# Design review: a minibinder for Mediator subunit 31

One tyrosine on the target met both a loop and a helix of the starting binder, on a largely helical surface rich in aromatic residues. The target was Mediator of RNA polymerase II transcription subunit 31 from Dothideomycetes, and the binder was a 64-residue minibinder with four helices.

Target sequence: MADHMQSTNRTTTATPTPPTMGPRDPDFYAGFSRFEIECEFVQALSNPLYIHHLALTKYLDDPAFIAYLAYLEYFRRPEYLKFLLYPAPTLRALELLQQDHFRKDAVNPAVIDALSQQSFEAATAGL

Starting binder: MSLEERFQKKLSEAKGKPPEEGNDPEDVLRFFAALAQYEKENPEFKELQPEGLQRLLKAVLRSQ

In silico complex, binder last:
């Protein structure tokens, strides 16, 4: 057990304090609720360039993160869909990110350019 | 009001409305801390993020 630089003194604890911050504490996520965080993140996924940079992180290879992307599909449910600013591109991005081949290919700028072209054509056609 | 500002208003109204828990909350926090670190190392990435995400990642990094 080599750990140790516990330099903090425990001050007197005459009054019991709640245990360390748990995930239900609003401050666990730096003052944001988990739902707020997830709304912000999926909003970023509507931008193909963000997806490209996300693919350059090692987290698109992390099985826990891949499972998290699958969990985020809950925004497809009607009661959560209303919180998406751009539902179609966001849900399309989530769908593509479930595919092993897309996650691997997203580092390729040509793949991202093609996705950007599809988003532009969908927006133009739906107007 | 910009579309970004309108989106931020929706997020404020959504506060406290979580779905069923899926992933380990500590893994979720670890992921966003890593994303904040990536942003710090790659400043051009920051410009691709919605304003709210930028504020969130800054706050997450501070809490580390």
């Amino acid at each position: 057990m080599a750990d140790h630089m516990q330099s903090t003194n425990r001050t007197t604890t005459a009054t019991p304090t709640p245990p360390t911050m748990g995930p239900r504490d609003p401050d666990f996520y730096a003052g944001f609720s988990r739902f707020e965080i997830e709304c912000e993140f999926v909003q970023a996924l509507s931008n193909p360039l963000y997806i490209h940079h996300l693919a350059l992180t090692k987290y698109l290879d992390d099985p826990a993160f891949i499972a998290y992307l699958a969990y985020l599909e809950y925004f497809r449910r009607p009661e959560y869909l209303k919180f998406l600013l751009y539902p179609a591109p966001t849900l399309r991005a989530l769908e593509l990110l479930q595919q092993d081949h897309f996650r691997k290919d997203a580092v390729n700028p040509a793949v991202i350019d093609a996705l950007s072209q599809q988003s532009f054509e969908a927006a133009t056609a739906g107007l | 009001m910009s579309l970004e500002e309108r989106f931020q208003k929706k997020l404020s109204e959504a506060k406290g409305k979580p779905p069923e828990e899926g992933n380990d909350p500590e893994d979720v926090l670890r992921f966003f801390a890593a994303l904040a670190q990536y942003e710090k190392e790659n400043p051009e990435f920051k410009e691709l993020q919605p304003e709210g995400l930028q504020r969130l990642l800054k706050a997450v990094l501070r809490s580390q």

All structures and outcomes here were computed predictions, and none was measured at the bench.

That tyrosine, target Y68, touched binder N23, V28, F31 and F32. Every substitution below was in the binder, and each mutant was built from and compared with the template, meaning the best design so far.

## L to Q at position 29, Y to D at position 38

In helix 2, binder L29 lay against target F28 and Y29, and binder Y38 against target T57. The mutant's predicted bond with the target was stronger than the starting design's, and it became the template.

Q29 still touched target F28 and now hydrogen-bonded to its backbone. D38 hydrogen-bonded to target Y59, as did the backbones of binder A34 and L35. These polar links plausibly helped, though neither substitution was tested alone.

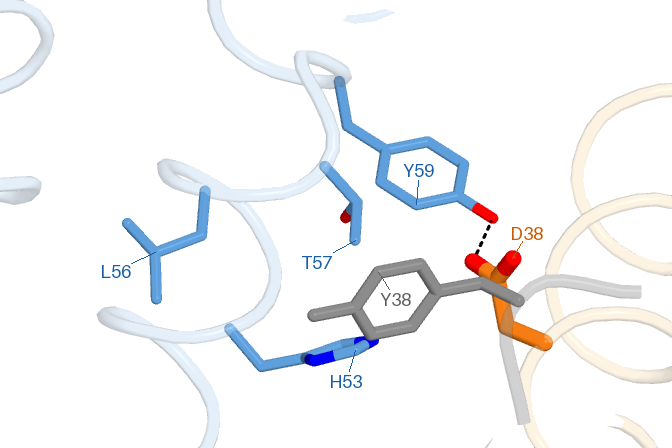
Y to D at position 38 near target H53, L56, T57 and Y59, with the old side chain gray, the new one orange and target residues blue. Here and below, any dashes link polar atoms that lie close in one sampled model; the text follows the consensus of the predictions, so the two can differ.

## V to L at position 28, L to P at position 35

In helix 2, V28 touched target Y29, R34 and Y68, while L35 touched target F41 and Y59 and made a backbone hydrogen bond to the latter. Binding was expected to fall sharply relative to the template.

The mutant could not be placed reliably. Proline lacks the amide hydrogen that a helix needs, so P35 may have distorted helix 2, although L28 could also have contributed.

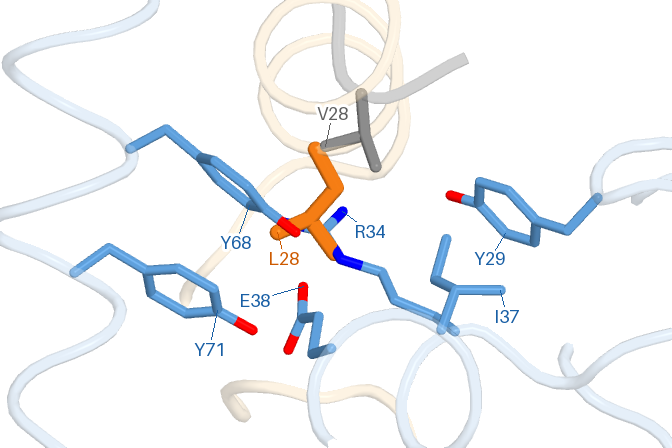
V to L at position 28, overlaid on the template's pose near target Y29, R34 and Y68.

## F to G at position 31, F to D at position 45

F31 in helix 2 nestled against target A64, F65 and Y68, and F45 in helix 3 against target H53. This mutant was predicted to be a far weaker binder than the template.

No dependable binding arrangement emerged. Losing both rings probably removed important packing, and glycine may also have loosened the helix.

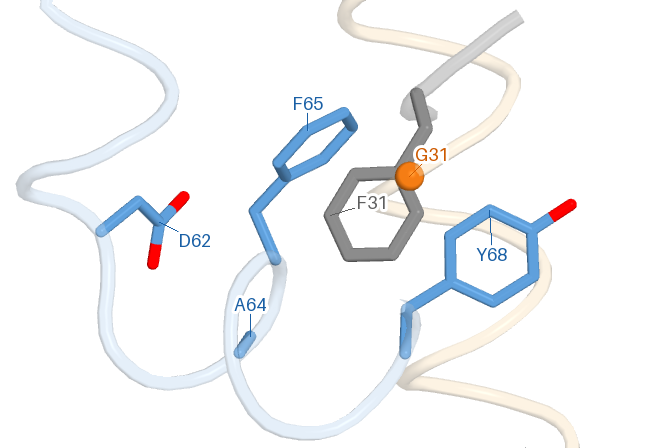
F to G at position 31, near target A64, F65 and Y68.

## D to S at position 24, F to M at position 32

Loop residue D24 had no consistent target contact, and F32 in helix 2 met target I37, F41 and Y68. The mutant was predicted to bind more avidly than the template, and both substitutions were carried forward.

S24 grazed target R34, while M32 kept target I37 and F41 but left Y68. Flexible methionine may have fitted this hydrophobic patch better, or removing the loop's charge may have helped. The two effects were not separated.

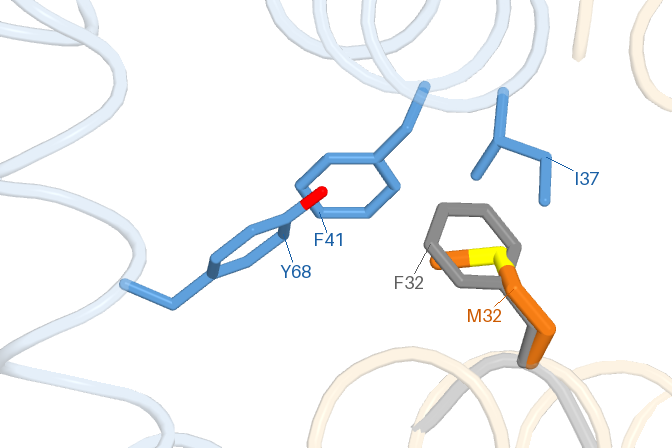
F to M at position 32, near target I37, F41 and Y68.

## L to F at position 56

L56 in helix 4 rested on target F32 and I37. The substitution left predicted binding about as it was, so the template kept leucine.

F56 held both contacts and also reached target Y29. The patch apparently had room for a ring without rewarding it.

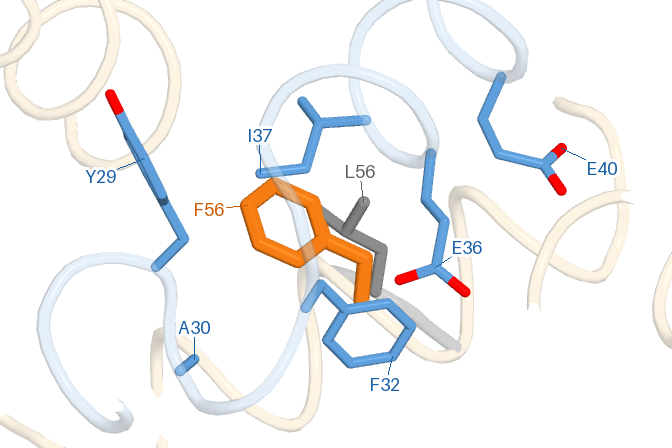
L to F at position 56, near target Y29, F32 and I37.

## Q to W at position 29

Binder Q29 touched target F28 and hydrogen-bonded to its backbone. The mutant's modelled bond with the target was much weaker than the template's.

W29 spread across target F28, Y29 and A30 without that hydrogen bond, and binder N23 lost its bond to the backbone of target Y68. Broader packing seemingly could not replace well-placed polar contacts.

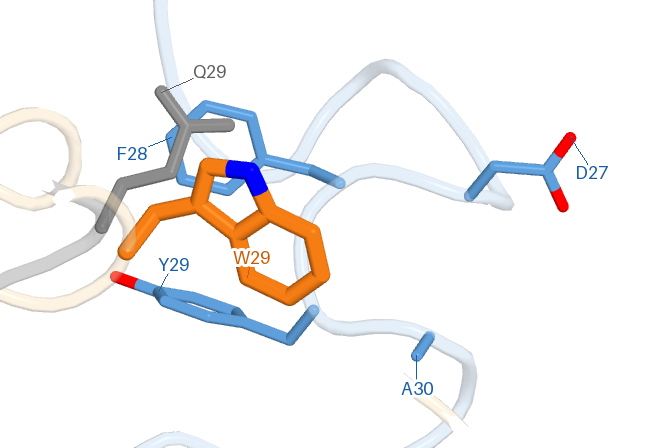
Q to W at position 29, near target F28, Y29 and A30.

## G to Q at position 16

G16, in the loop after helix 1, had no lasting contact with the target. Binding was expected to increase with this substitution, and the mutant became the template.

Q16 lay against target F35, Y80 and F83, and binder P19 gained contact with target Y80. Glutamine's long side chain probably covered aromatic surface that glycine could not reach.

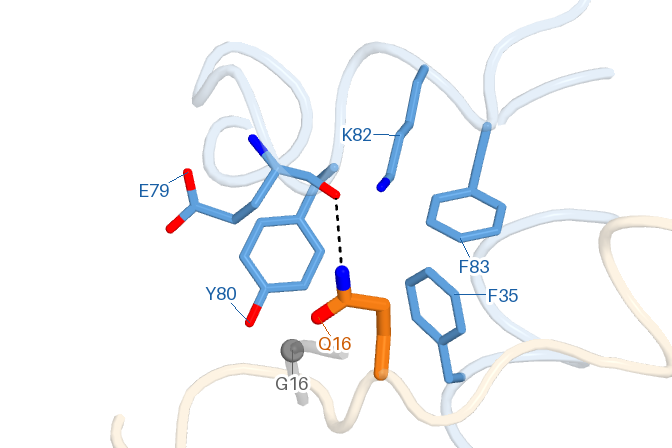
G to Q at position 16, near target F35, Y80 and F83.

## F to V at position 7, R to K at position 30

F7 in helix 1 had no consistent target contact in the template, and R30 in helix 2 only brushed target A64. The mutant was computed to be a much weaker binder.

Its placement was uncertain, and the sparse original contacts did not explain the loss. One possibility was that these residues supported the binder's own fold.

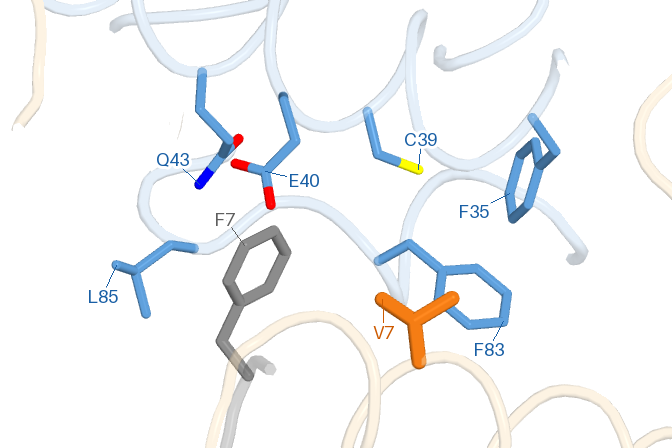
F to V at position 7, overlaid on the template's pose near target C39, F83 and L85.

## F to Q at position 7, L to P at position 56

Binder F7 lacked a regular target partner, whereas L56 sat against target F32, I37 and E40. The mutant was predicted to bind far less avidly than the template.

No trustworthy complex was obtained. Proline may have broken helix 4 where phenylalanine had been tolerated, though Q7 could have shared the blame.

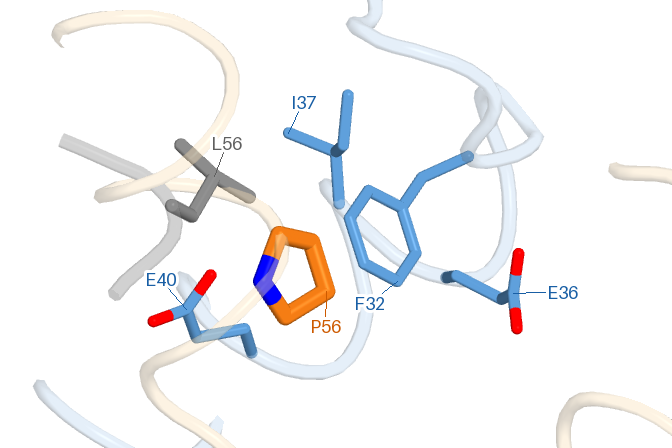
L to P at position 56, near target F32, I37 and E40.

## F to L at position 31, L to P at position 48

Binder F31 contacted target A64, F65 and Y68. L48 in helix 3 touched target L49 and Y50, and its backbone hydrogen-bonded to target N47. Together the substitutions greatly weakened predicted binding.

The mutant had no reliable position on the target. Proline may have disturbed the end of helix 3, while leucine offered less surface than the ring at position 31.

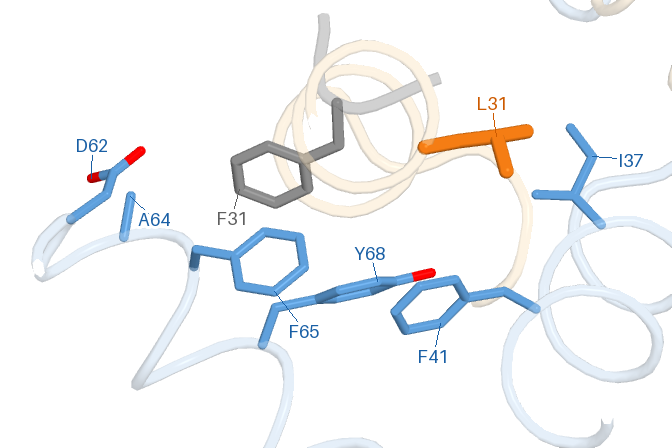
F to L at position 31, overlaid on the template's pose near target A64, F65 and Y68.

## F to L at position 31, D to M at position 38

Binder F31 met target A64, F65 and Y68, and in this template D38 hydrogen-bonded to target H53. The mutant's predicted hold on the target was far weaker than the template's.

L31 traded target A64 for F41, and M38 touched target Y50, H53, L54 and T57 with no hydrogen bond. Binder N23 also lost its bonds to target R34, A64 and Y68. The polar losses probably outweighed the added packing.

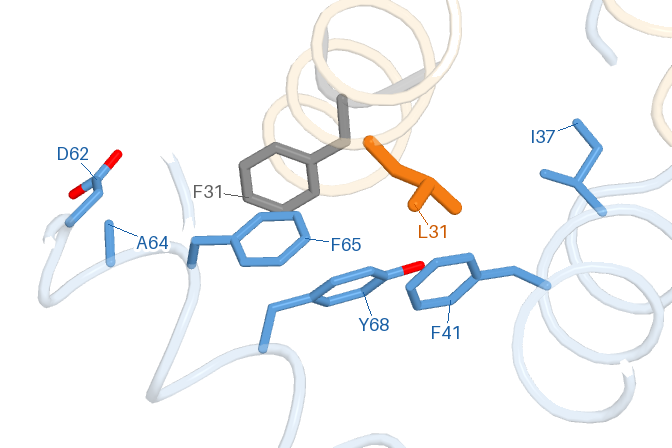
F to L at position 31, near target F41, F65 and Y68.

## F to L at position 7, F to W at position 45

Binder F7 made no persistent target contact, and F45 leaned on target H53. Binding was expected to decrease relative to the template.

L7 reached target L85, and W45 touched target H53 and T57. These added contacts did not account for the decline.

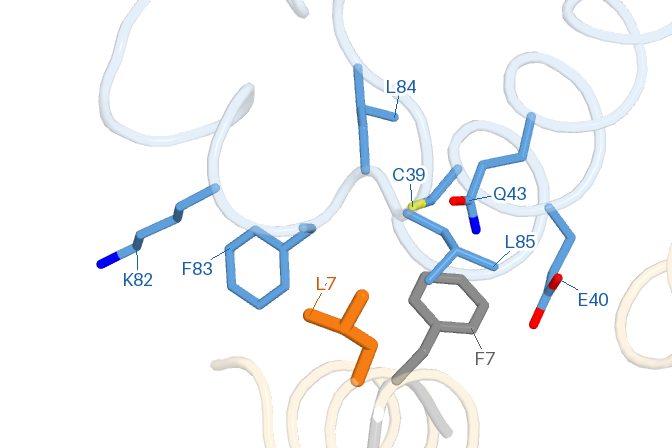
F to L at position 7, near target C39, F83 and L85.

## N to D at position 23, V to L at position 28

Loop residue N23 hydrogen-bonded through its backbone to target R34, and through its side chain to the backbones of target A64 and Y68. Binder V28 touched target Y29 and Y68. This mutant was predicted to be a far poorer binder.

The binder shifted, leaving D23 just grazing target R34 and Y71, and L28 against target R34 and Y68. Binder Q29 lost its bond to target F28. Aspartate cannot donate hydrogen bonds as asparagine's amide does, which may have released the loop, though the bulkier L28 could also have displaced it.

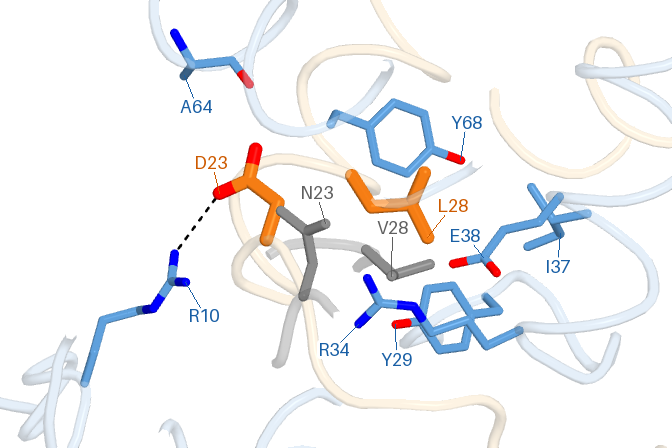
N to D at position 23 and V to L at position 28, near target Y29, R34, A64 and Y68.

## N to P at position 23, F to I at position 31

Binder N23 bonded to target R34, A64 and Y68, while F31 lay on target A64, F65 and Y68. The mutant was expected to bind less avidly than the template.

P23 kept the backbone bond to target R34 and touched target Y68 and Y71, but lacked the side-chain bonds. I31 no longer reached target A64. Either loss could have been responsible.

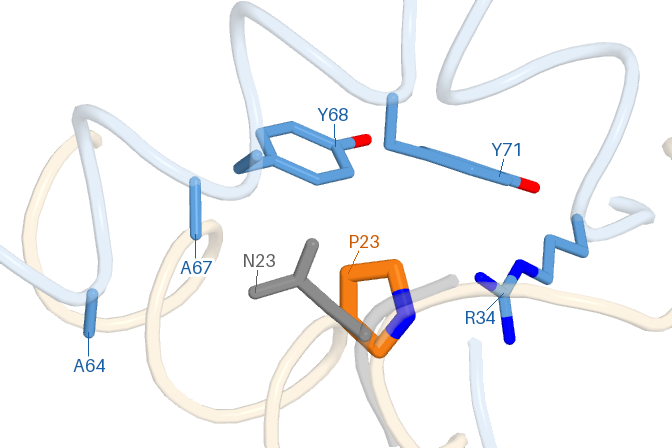
N to P at position 23, near target R34, Y68 and Y71.

## Q to Y at position 16, L to F at position 35

Binder Q16 covered target F35, Y80 and F83, and binder L35 met target F41 and Y59. The substitutions weakened modelled binding severely.

Y16 touched target Y74 and Y80, leaving target F35 and F83. The new ring at binder position 35 added target L54 and F65. Both aromatics may have fitted poorly, but their effects could not be told apart.

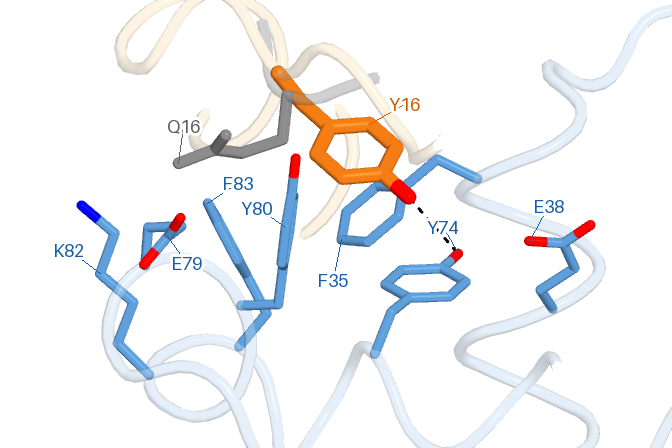
Q to Y at position 16, near target F35, Y74, Y80 and F83.

## Q to D at position 16, Q to G at position 29

Binder Q16 touched target F35, Y80 and F83, and Q29 bonded to the backbone of target F28. The computed bond with the target was much weaker than in the template.

D16 found no lasting partner, G29 only skimmed target Y29, and binder K17 lost its backbone bond to target Y80. Short, charged aspartate probably suited the aromatic patch badly, and glycine had no side chain to bond with.

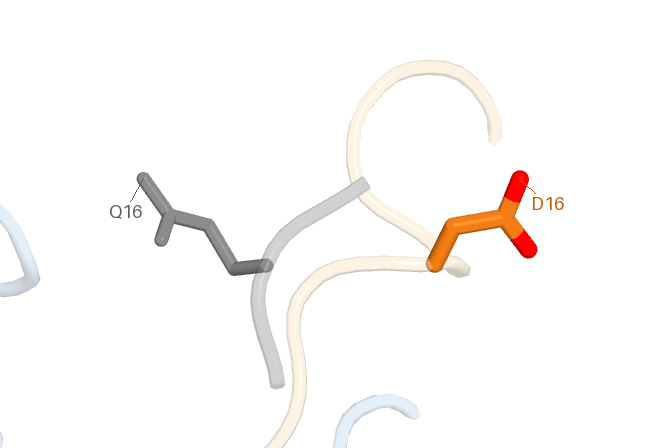
Q to D at position 16, with the template overlaid on the mutant's pose and no target residue close enough to draw.

## Q to Y at position 16, P to Y at position 18

In the binder's loop, Q16 met target F35, Y80 and F83, and P18 met target R34, F35 and Y74. Binding was expected to drop steeply relative to the template.

Y16 made no consistent contact, and Y18 scarcely reached target Y71. The loop may have needed proline's rigidity, or lacked room for the rings.

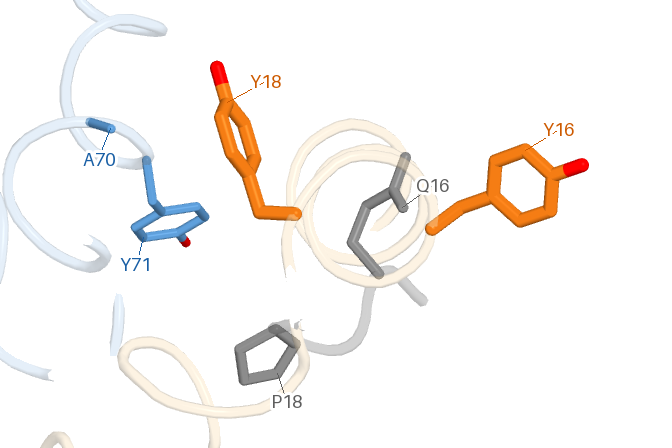
Q to Y at position 16 and P to Y at position 18, with the template overlaid on the mutant's pose near target A70 and Y71.

## Q to F at position 16, F to I at position 31

Binder Q16 rested on target F35, Y80 and F83, and F31 on target A64, F65 and Y68. The mutant was predicted to be a much weaker binder than the template.

F16 exchanged target F35 for K82, and I31 lost target A64. Binder P25 and E26 lost target P23 and F28, respectively, suggesting that the start of helix 2 was less well seated. Neither substitution was isolated.

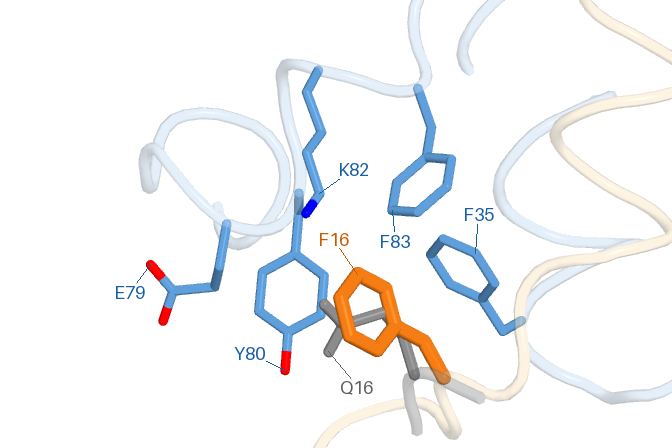
Q to F at position 16, near target F35, Y80, K82 and F83.

## The final design and the target's preferences

The best design carried G to Q at position 16, D to S at position 24, L to Q at position 29, F to M at position 32 and Y to D at position 38. It was predicted to bind far better than the start, with a confidently modelled interface.

Final binder: MSLEERFQKKLSEAKQKPPEEGNSPEDVQRFMAALAQDEKENPEFKELQPEGLQRLLKAVLRSQ

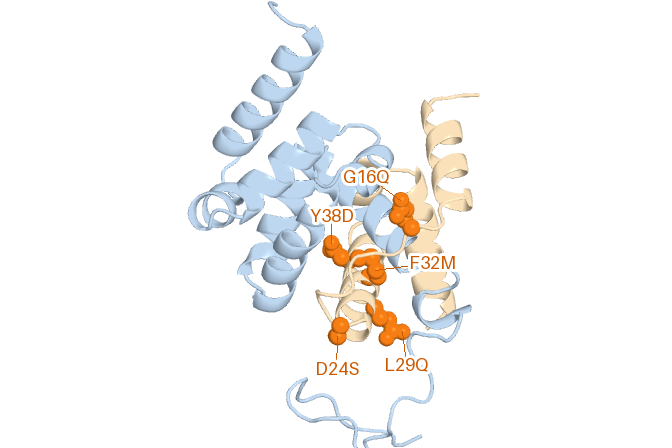
The final complex, with the target pale blue, the binder pale orange and side chains that differ from the start as orange spheres.

The predictions favored a hydrophobic face on binder helix 2, with V28, F31, M32 and L35 covering target Y29, I37, F41, Y59, F65 and Y68. Binder L48, L53 and L56 extended that face, and position 56 accepted phenylalanine too. Around it they favored hydrogen-bonding side chains: amides at binder positions 23 and 29 for the target's backbone, and aspartate at 38 near target H53 and Y59. In the loop, Q16 gave the only gain traced to a single substitution, joining P18 and P19 on the patch formed by target F35, Y74, Y80 and F83.

The predictions disfavored tryptophan at binder position 29. They also disfavored prolines at helical positions 35, 48 and 56, aromatics or aspartate at 16, and replacements of F7, N23, V28 or F31, although that evidence came entirely from paired substitutions. Extra bulk was a poor guide to predicted binding, especially where it cost a hydrogen bond.